# Designing a minibinder for a bacterial tetraphosphatase

The target is a symmetrical bis(5'-nucleosyl)-tetraphosphatase from Actinomycetota. Its binding site is a mostly helical surface where small and hydrophobic side chains lie beside charged ones.

Target sequence: MGVDRQAALTAVRERLSAESAAHSERVAVMAKRIAEAYALDAEEAYLGGLLHDWARDMSGEDLLREARLLGLPVTEADERVPYLLHAPVGARLLRREFPGLSESVLESIATHTCGAPQMSELAMAVFVADSIEPGRTHASASVLRAAVGALPLRELFVRTYADGLRHLVETRRPMHPQTLKTWNWIADGGAFS

Starting 63-residue minibinder: MGRRRVIEVPYEDEDGEEATVRIEFEDTPPAKRRAIARFVDLAFENPALNAEVFERFLAKLRQ

Computed backbone of the complex, before any changes:
């Protein structure tokens, strides 16, 4: 049982601000392009990209409450920076809203902010798409976008992830424990296994 | 040992001065992939190595 793309698009446009919906639509298109370049499931990538920010516009208070009700782990880092919870909370809400979504698509949504050890190539494609969609104007995003198809997916992913960490450090933003777990998995060569 | 290649791409640096990015590699498929990766790594440290310069590098690599 699949998910009707048009129904998902309508739902995103109704749920999110115009700006967040436009971003989500750009990510959907970019994720599809990445999936096509690397012989991944293009429809799953499109849906992962389209739906990835489902919980983006929820307040921090609402994200914390929903995470607790859903039985998701809530760390001290989440209490300080609850907006990162929109990825796992969004995936859990979407399981109910769109029962036809595959576990692979839900995983890609759950991991689009911090990543996770052993994340799938579909999840890597959605992660990269979120970082490099055409609305991202910084120089590194432009170069990474041009590298789609020119580098293997896992090489593109690791560089996209590293670029995000560089930005975190430069802007002195808090590092979530899950980000550290993902980076340590990458550093151990896990993304290439 | 494969044939060595050098690709040089002119660009305008952050100060508006003419510069060249130069990448030397063996003409083998694995070394070409590493050359692409090297360009991307250089671009992270040098914003003047933008997508347009990268596309010109890729075009030369295909020759």
């Amino acid at each position: 049982m699949g998910v009707d793309r048009q129904a998902a698009l309508t739902a995103v446009r109704e749920r999110l601000s115009a700006e967040s919906a436009a971003h989500s639509e750009r990510v959907a298109v970019m994720a599809k392009r990445i999936a096509e370049a690397y012989a991944l499931d293009a429809e799953e990538a499109y849906l992962g990209g389209l739906l990835h920010d489902w919980a983006r516009d929820m307040s921090g208070e609402d994200l914390l409450r929903e995470a607790r009700l859903l039985g998701l782990p809530v760390t001290e880092a989440d209490e300080r920076v609850p907006y990162l919870l929109h990825a796992p909370v969004g995936a859990r809400l979407l399981r109910r809203e769109f029962p036809g979504l595959s576990e692979s698509v839900l995983e890609s949504i759950a991991t689009h902010t911090c990543g996770a050890p052993q994340m799938s190539e579909l999840a890597m494609a959605v992660f990269v798409a979120d970082s490099i969609e055409p609305g991202r104007t910084h120089a590194s995003a432009s170069v990474l976008r041009a590298a789609v198809g020119a580098l293997p997916l896992r090489e593109l992913f690791v560089r996209t992830y590293a670029d995000g960490l560089r930005h975190l450090v430069e802007t002195r933003r808090p590092m979530h424990p899950q980000t550290l777990k993902t980076w340590n998995w990458i550093a151990d060569g896990g993304a290439f296994s | 040992m494969g044939r060595r290649r050098v690709i040089e791409v002119p660009y305008e640096d952050e100060d508006g001065e003419e510069a060249t990015v130069r990448i030397e590699f063996e003409d083998t498929p694995p070394a070409k992939r590493r050359a692409i990766a090297r360009f991307v790594d250089l671009a992270f440290e040098n914003p003047a190595l933008n997508a347009e310069v990268f596309e010109r590098f890729l075009a030369k690599l295909r020759q």

All structures here are computed, so every effect on binding is a prediction rather than a measurement.

The binder meets the target with two helices. Each trial makes one substitution in the best design so far and is judged against that design.

## Trial 1: Phe44 to Tyr

Phe44, in the binder's first helix, rests against the target's Ser140, Leu144, Arg159 and Asp163. What happens when Tyr adds a hydroxyl?

Prediction: Predicted affinity decreases sharply. Tyr44 keeps Ser140 and Asp163 and hydrogen-bonds to the Arg159 backbone, but loses Leu144, while binder Leu58 leaves target Ala150. Accommodating the hydroxyl may cost more in packing than the hydrogen bond returns.

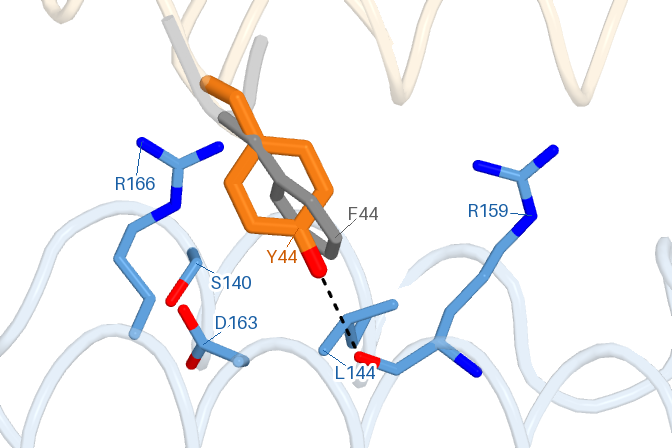
Phe44 (gray) to Tyr (orange), with target Ser140, Leu144, Arg159, Asp163 and Arg166 in blue. Dashes in these pictures mark polar contacts in a single prediction; the text counts only contacts that most of the models share.

## Trial 2: Val40 to Glu

Binder Val40, in the first helix, contacts target Val143 and Arg159. How does Glu fare here?

Prediction: The substitution is predicted to destabilize the complex severely. The variant cannot be placed reliably, so its contacts are unknown. Burying a charge beside Val143 probably outweighs any attraction to Arg159.

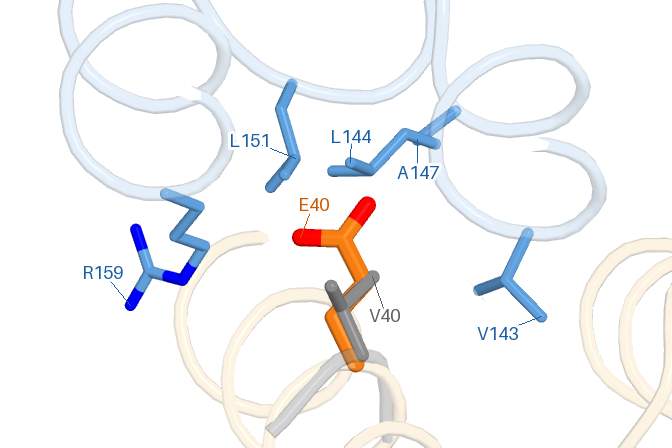
Val40 to Glu, overlaid on the earlier pose, with target Val143, Leu144, Ala147, Leu151 and Arg159.

## Trial 3: Asp41 to Asn

Asp41, in the binder's first helix, forms a salt bridge with target Arg159. What does the similarly sized, neutral Asn do?

Prediction: The variant is predicted to bind far worse. Asn41 only grazes Arg159, and target Val143 loses binder Val40 while gaining binder Phe54. The missing charge pair is the likely cause.

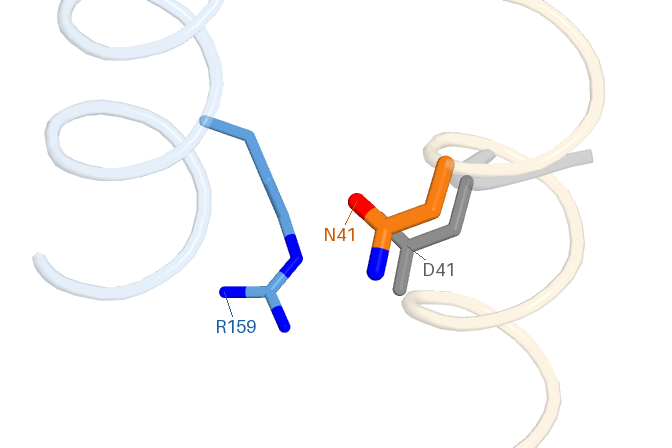
Asp41 to Asn, with target Arg159.

## Trial 4: Phe44 to Lys

Binder Phe44 lays its ring among target Ser140, Leu144, Arg159 and Asp163. What if Lys replaces it?

Prediction: The predicted effect is strongly negative. Lys44 forms a salt bridge with Asp163 but sits near the target's positive Arg166, and binder Val40 loses target Val143. Lost ring packing and charge repulsion plausibly outweigh the new bridge.

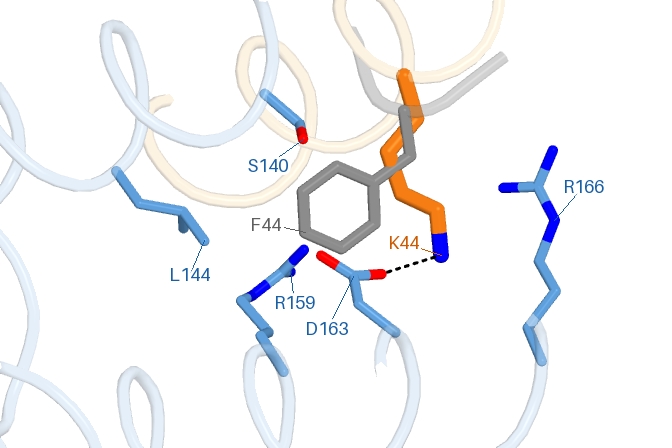
Phe44 to Lys, with target Ser140, Leu144, Arg159, Asp163 and Arg166.

## Trial 5: Ala37 to Asp

Binder Ala37, in the first helix, only brushes target Leu151 and Arg159. What follows from placing Asp there?

Prediction: Asp is expected to reduce affinity greatly. No dependable binding arrangement emerges. The space beside Leu151 may be too tight or too hydrophobic for a carboxylate.

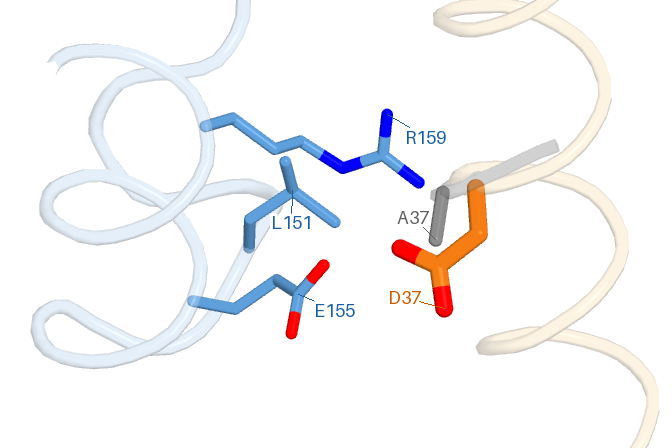
Ala37 to Asp, with target Leu151, Glu155 and Arg159.

## Trial 6: Glu55 to Met

Glu55, in the binder's second helix, makes marginal contact with target Ala146. How does the hydrophobic Met compare?

Prediction: Predicted affinity is about the same. Met55 also just reaches Ala146, which suggests a peripheral position whose charge matters little.

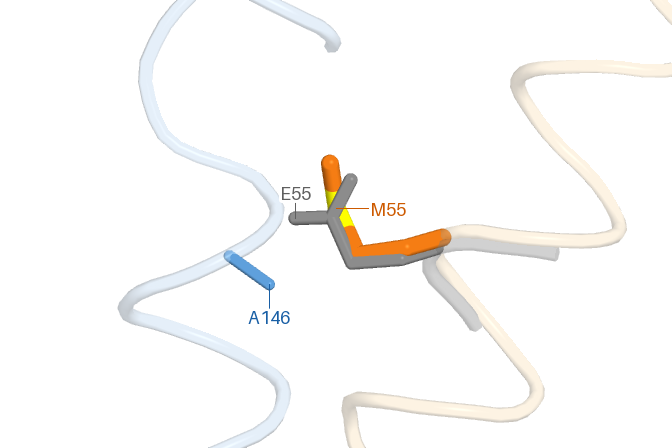
Glu55 to Met, with target Ala146.

## Trial 7: Val6 to Glu

Val6, in the binder's first strand, has no lasting target contact. What does Glu do here?

Prediction: The predicted effect is essentially neutral. Glu6 also stays clear of the target, presumably too distant to matter.

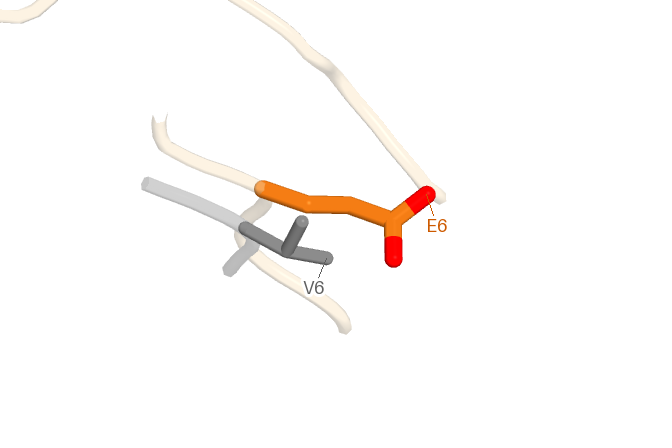
Val6 to Glu, with no target residue close enough to show.

## Trial 8: Glu55 to Leu

Binder Glu55 still skims target Ala146. What results from the branched Leu?

Prediction: The variant is predicted to bind about as well. Leu55 settles against Ala146, while binder Val40 loses target Arg159. These changes may offset each other, or both may be minor. The starting sequence remains the best design so far.

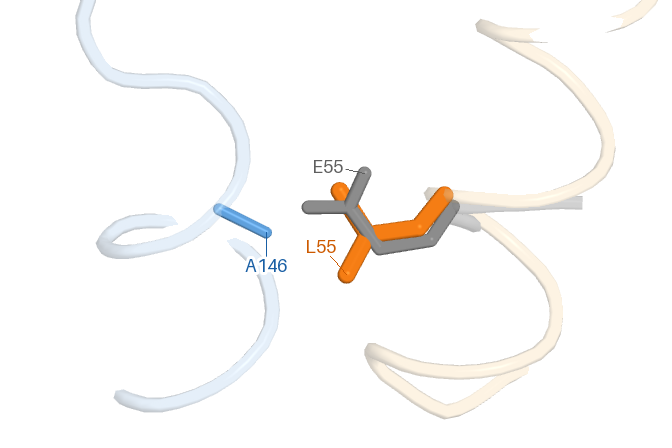
Glu55 to Leu, with target Ala146.

## Trial 9: Ala43 to His

Binder Ala43, in the first helix, touches target Val143. What happens with the larger His?

Prediction: His is predicted to stabilize the complex, and it is carried forward. It keeps Val143 and reaches target Ala139 and Ser140. Binder Ala51 and Phe54 also gain Val143, although binder Phe44 loses target Arg159 and binder Leu58 loses target Ala150. The ring seems to cover surface that a methyl group cannot reach.

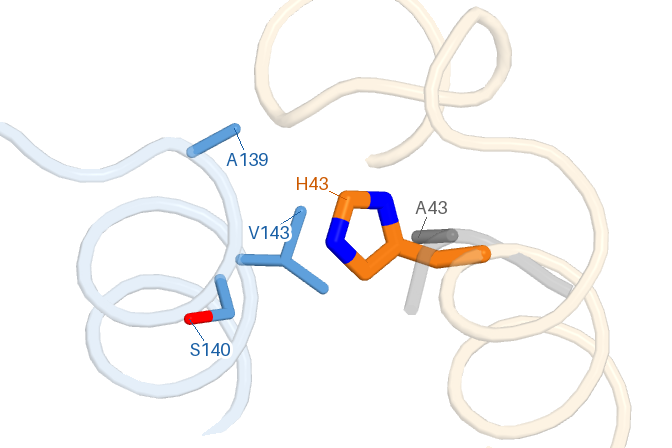
Ala43 to His, with target Ala139, Ser140 and Val143.

## Trial 10: Arg33 to Thr

Arg33, in the binder's first helix, leans on target Pro152; its initial salt bridge with target Glu155 is absent in the best design so far. How does Thr compare?

Prediction: Predicted affinity increases, and Thr33 is kept alongside His43. It also meets Pro152, so the contacts do not explain the gain. A shorter side chain may give up less flexibility on binding.

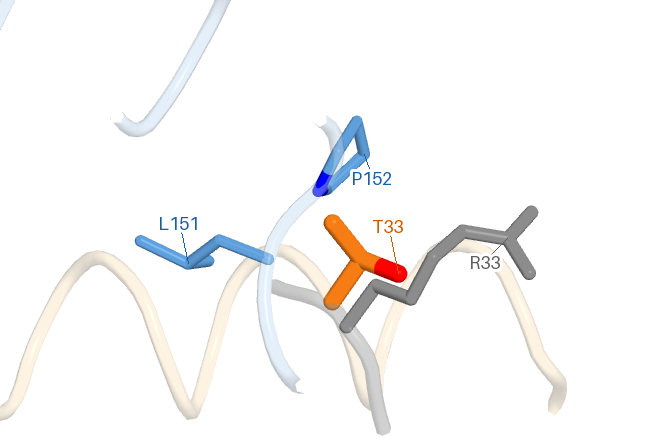
Arg33 to Thr, with target Leu151 and Pro152.

## Trial 11: Ala37 to Phe

Binder Ala37 lies just within reach of target Leu151 and Arg159. What does the aromatic Phe do there?

Prediction: Phe is predicted to destabilize the complex greatly, and the modelled placement becomes uncertain. Since both Asp and Phe fare badly, limited room is a likelier shared explanation than charge.

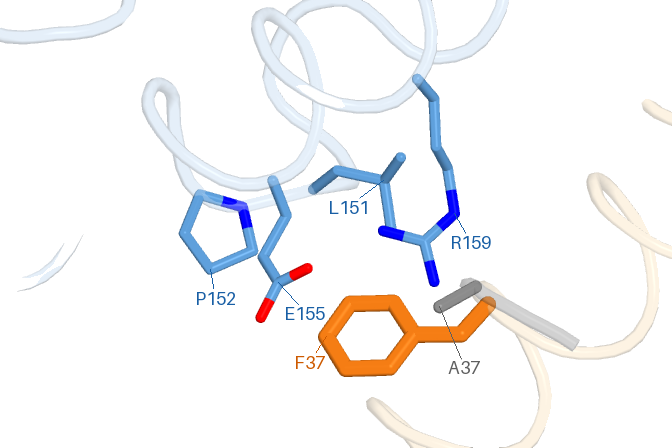
Ala37 to Phe, with target Leu151, Pro152, Glu155 and Arg159.

## Trial 12: Arg3 to Glu

Arg3 sits in a binder loop without consistent target contact. What follows when Glu reverses its charge?

Prediction: Affinity is expected to stay much the same. Glu3 finds no steady partner either, so the charge here appears unimportant.

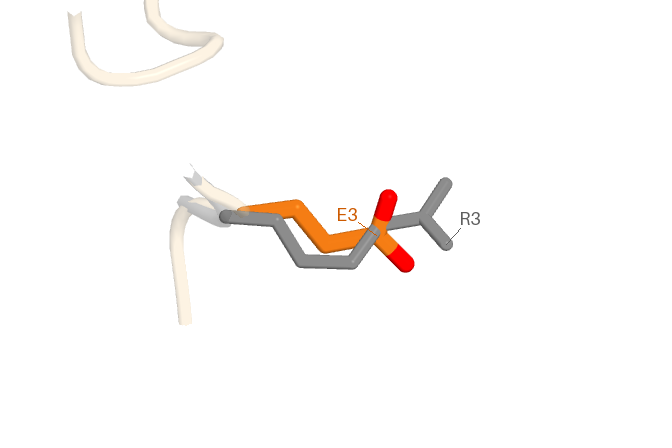
Arg3 to Glu, with no target residue nearby.

## Trial 13: Phe54 to Leu

Binder Phe54, in the second helix, covers target Val143, Ala146 and Ala147. How does the smaller Leu fare?

Prediction: Predicted affinity hardly changes, and Phe54 stays. Leu54 reaches the same residues, suggesting that this patch needs hydrophobic bulk but not necessarily a ring.

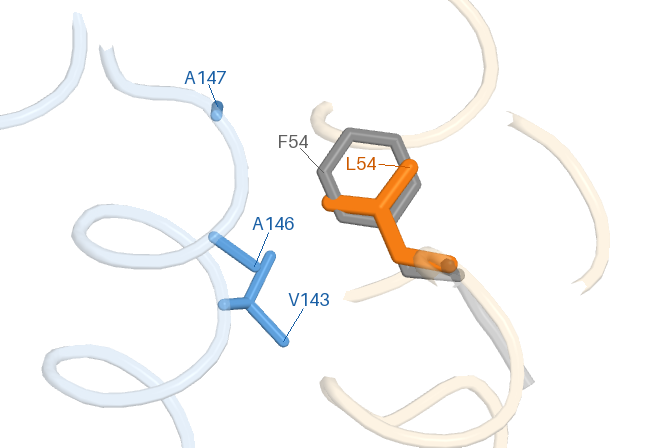
Phe54 to Leu, with target Val143, Ala146 and Ala147.

## Trial 14: Asp13 to Asn

Asp13, in the binder's first strand, makes no persistent target contact. What happens when Asn removes its charge?

Prediction: The predicted effect is negligible, probably because Asn13 likewise lies outside the interface. Asp13 is retained.

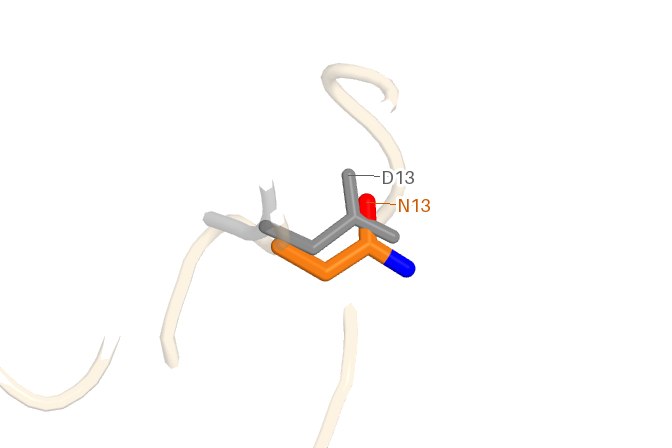
Asp13 to Asn, with no target residue in range.

## Trial 15: Asp41 to Glu

Binder Asp41 pairs with target Arg159. What results from Glu, which has the same charge and one more methylene?

Prediction: The variant is predicted to bind much worse. The salt bridge survives, but binder Val40 loses target Val143, as it does with Asn41. The longer side chain may maintain the bridge at the expense of neighbouring packing, so both length and charge appear to matter.

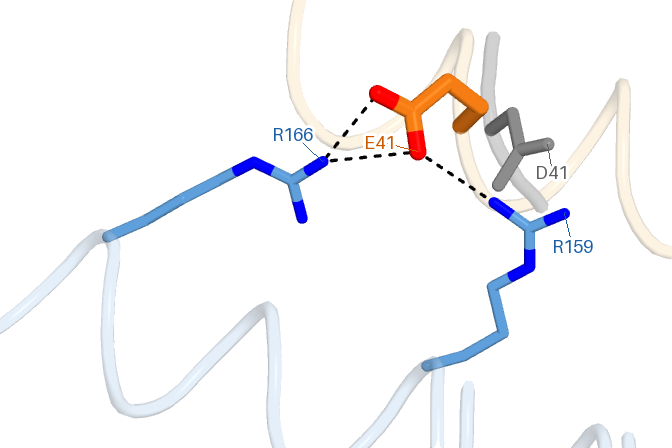
Asp41 to Glu, with target Arg159 and Arg166.

## The resulting design

The best design overall combines Ala43 to His with Arg33 to Thr. It is predicted to bind far better than the start, and its interface is modelled with confidence.

Final sequence: MGRRRVIEVPYEDEDGEEATVRIEFEDTPPAKTRAIARFVDLHFENPALNAEVFERFLAKLRQ

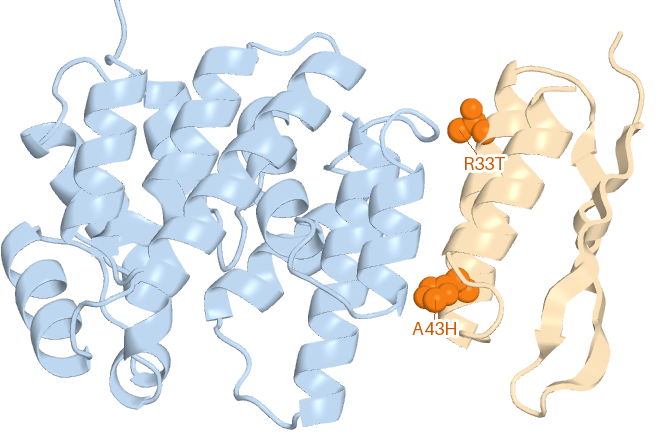
The final complex, with the target pale blue, the binder pale orange, and binder Thr33 and His43 as orange spheres.

## What this target wants

The predictions favor hydrophobic coverage around target Val143, which binder Val40, His43, Ala51 and Phe54 all touch in the final model. His43 extends that coverage to target Ala139 and Ser140, and position 54 accepts Phe or Leu. Binder Ile36 and Leu58 meet target Ala150, although they, like Ala51, are untested. Beside target Pro152, Thr is preferred to Arg at binder position 33.

At the charged part of the site, the predictions favor binder Asp41 paired with target Arg159, and binder Phe44, which ends up against target Asp163 and Arg166.

They argue against enlarging binder Ala37, placing an acid at position 40, altering the charge or length of Asp41, or trading the packing of Phe44 for a polar interaction. The substitutions tried at binder positions 3, 6, 13 and 55 make little predicted difference.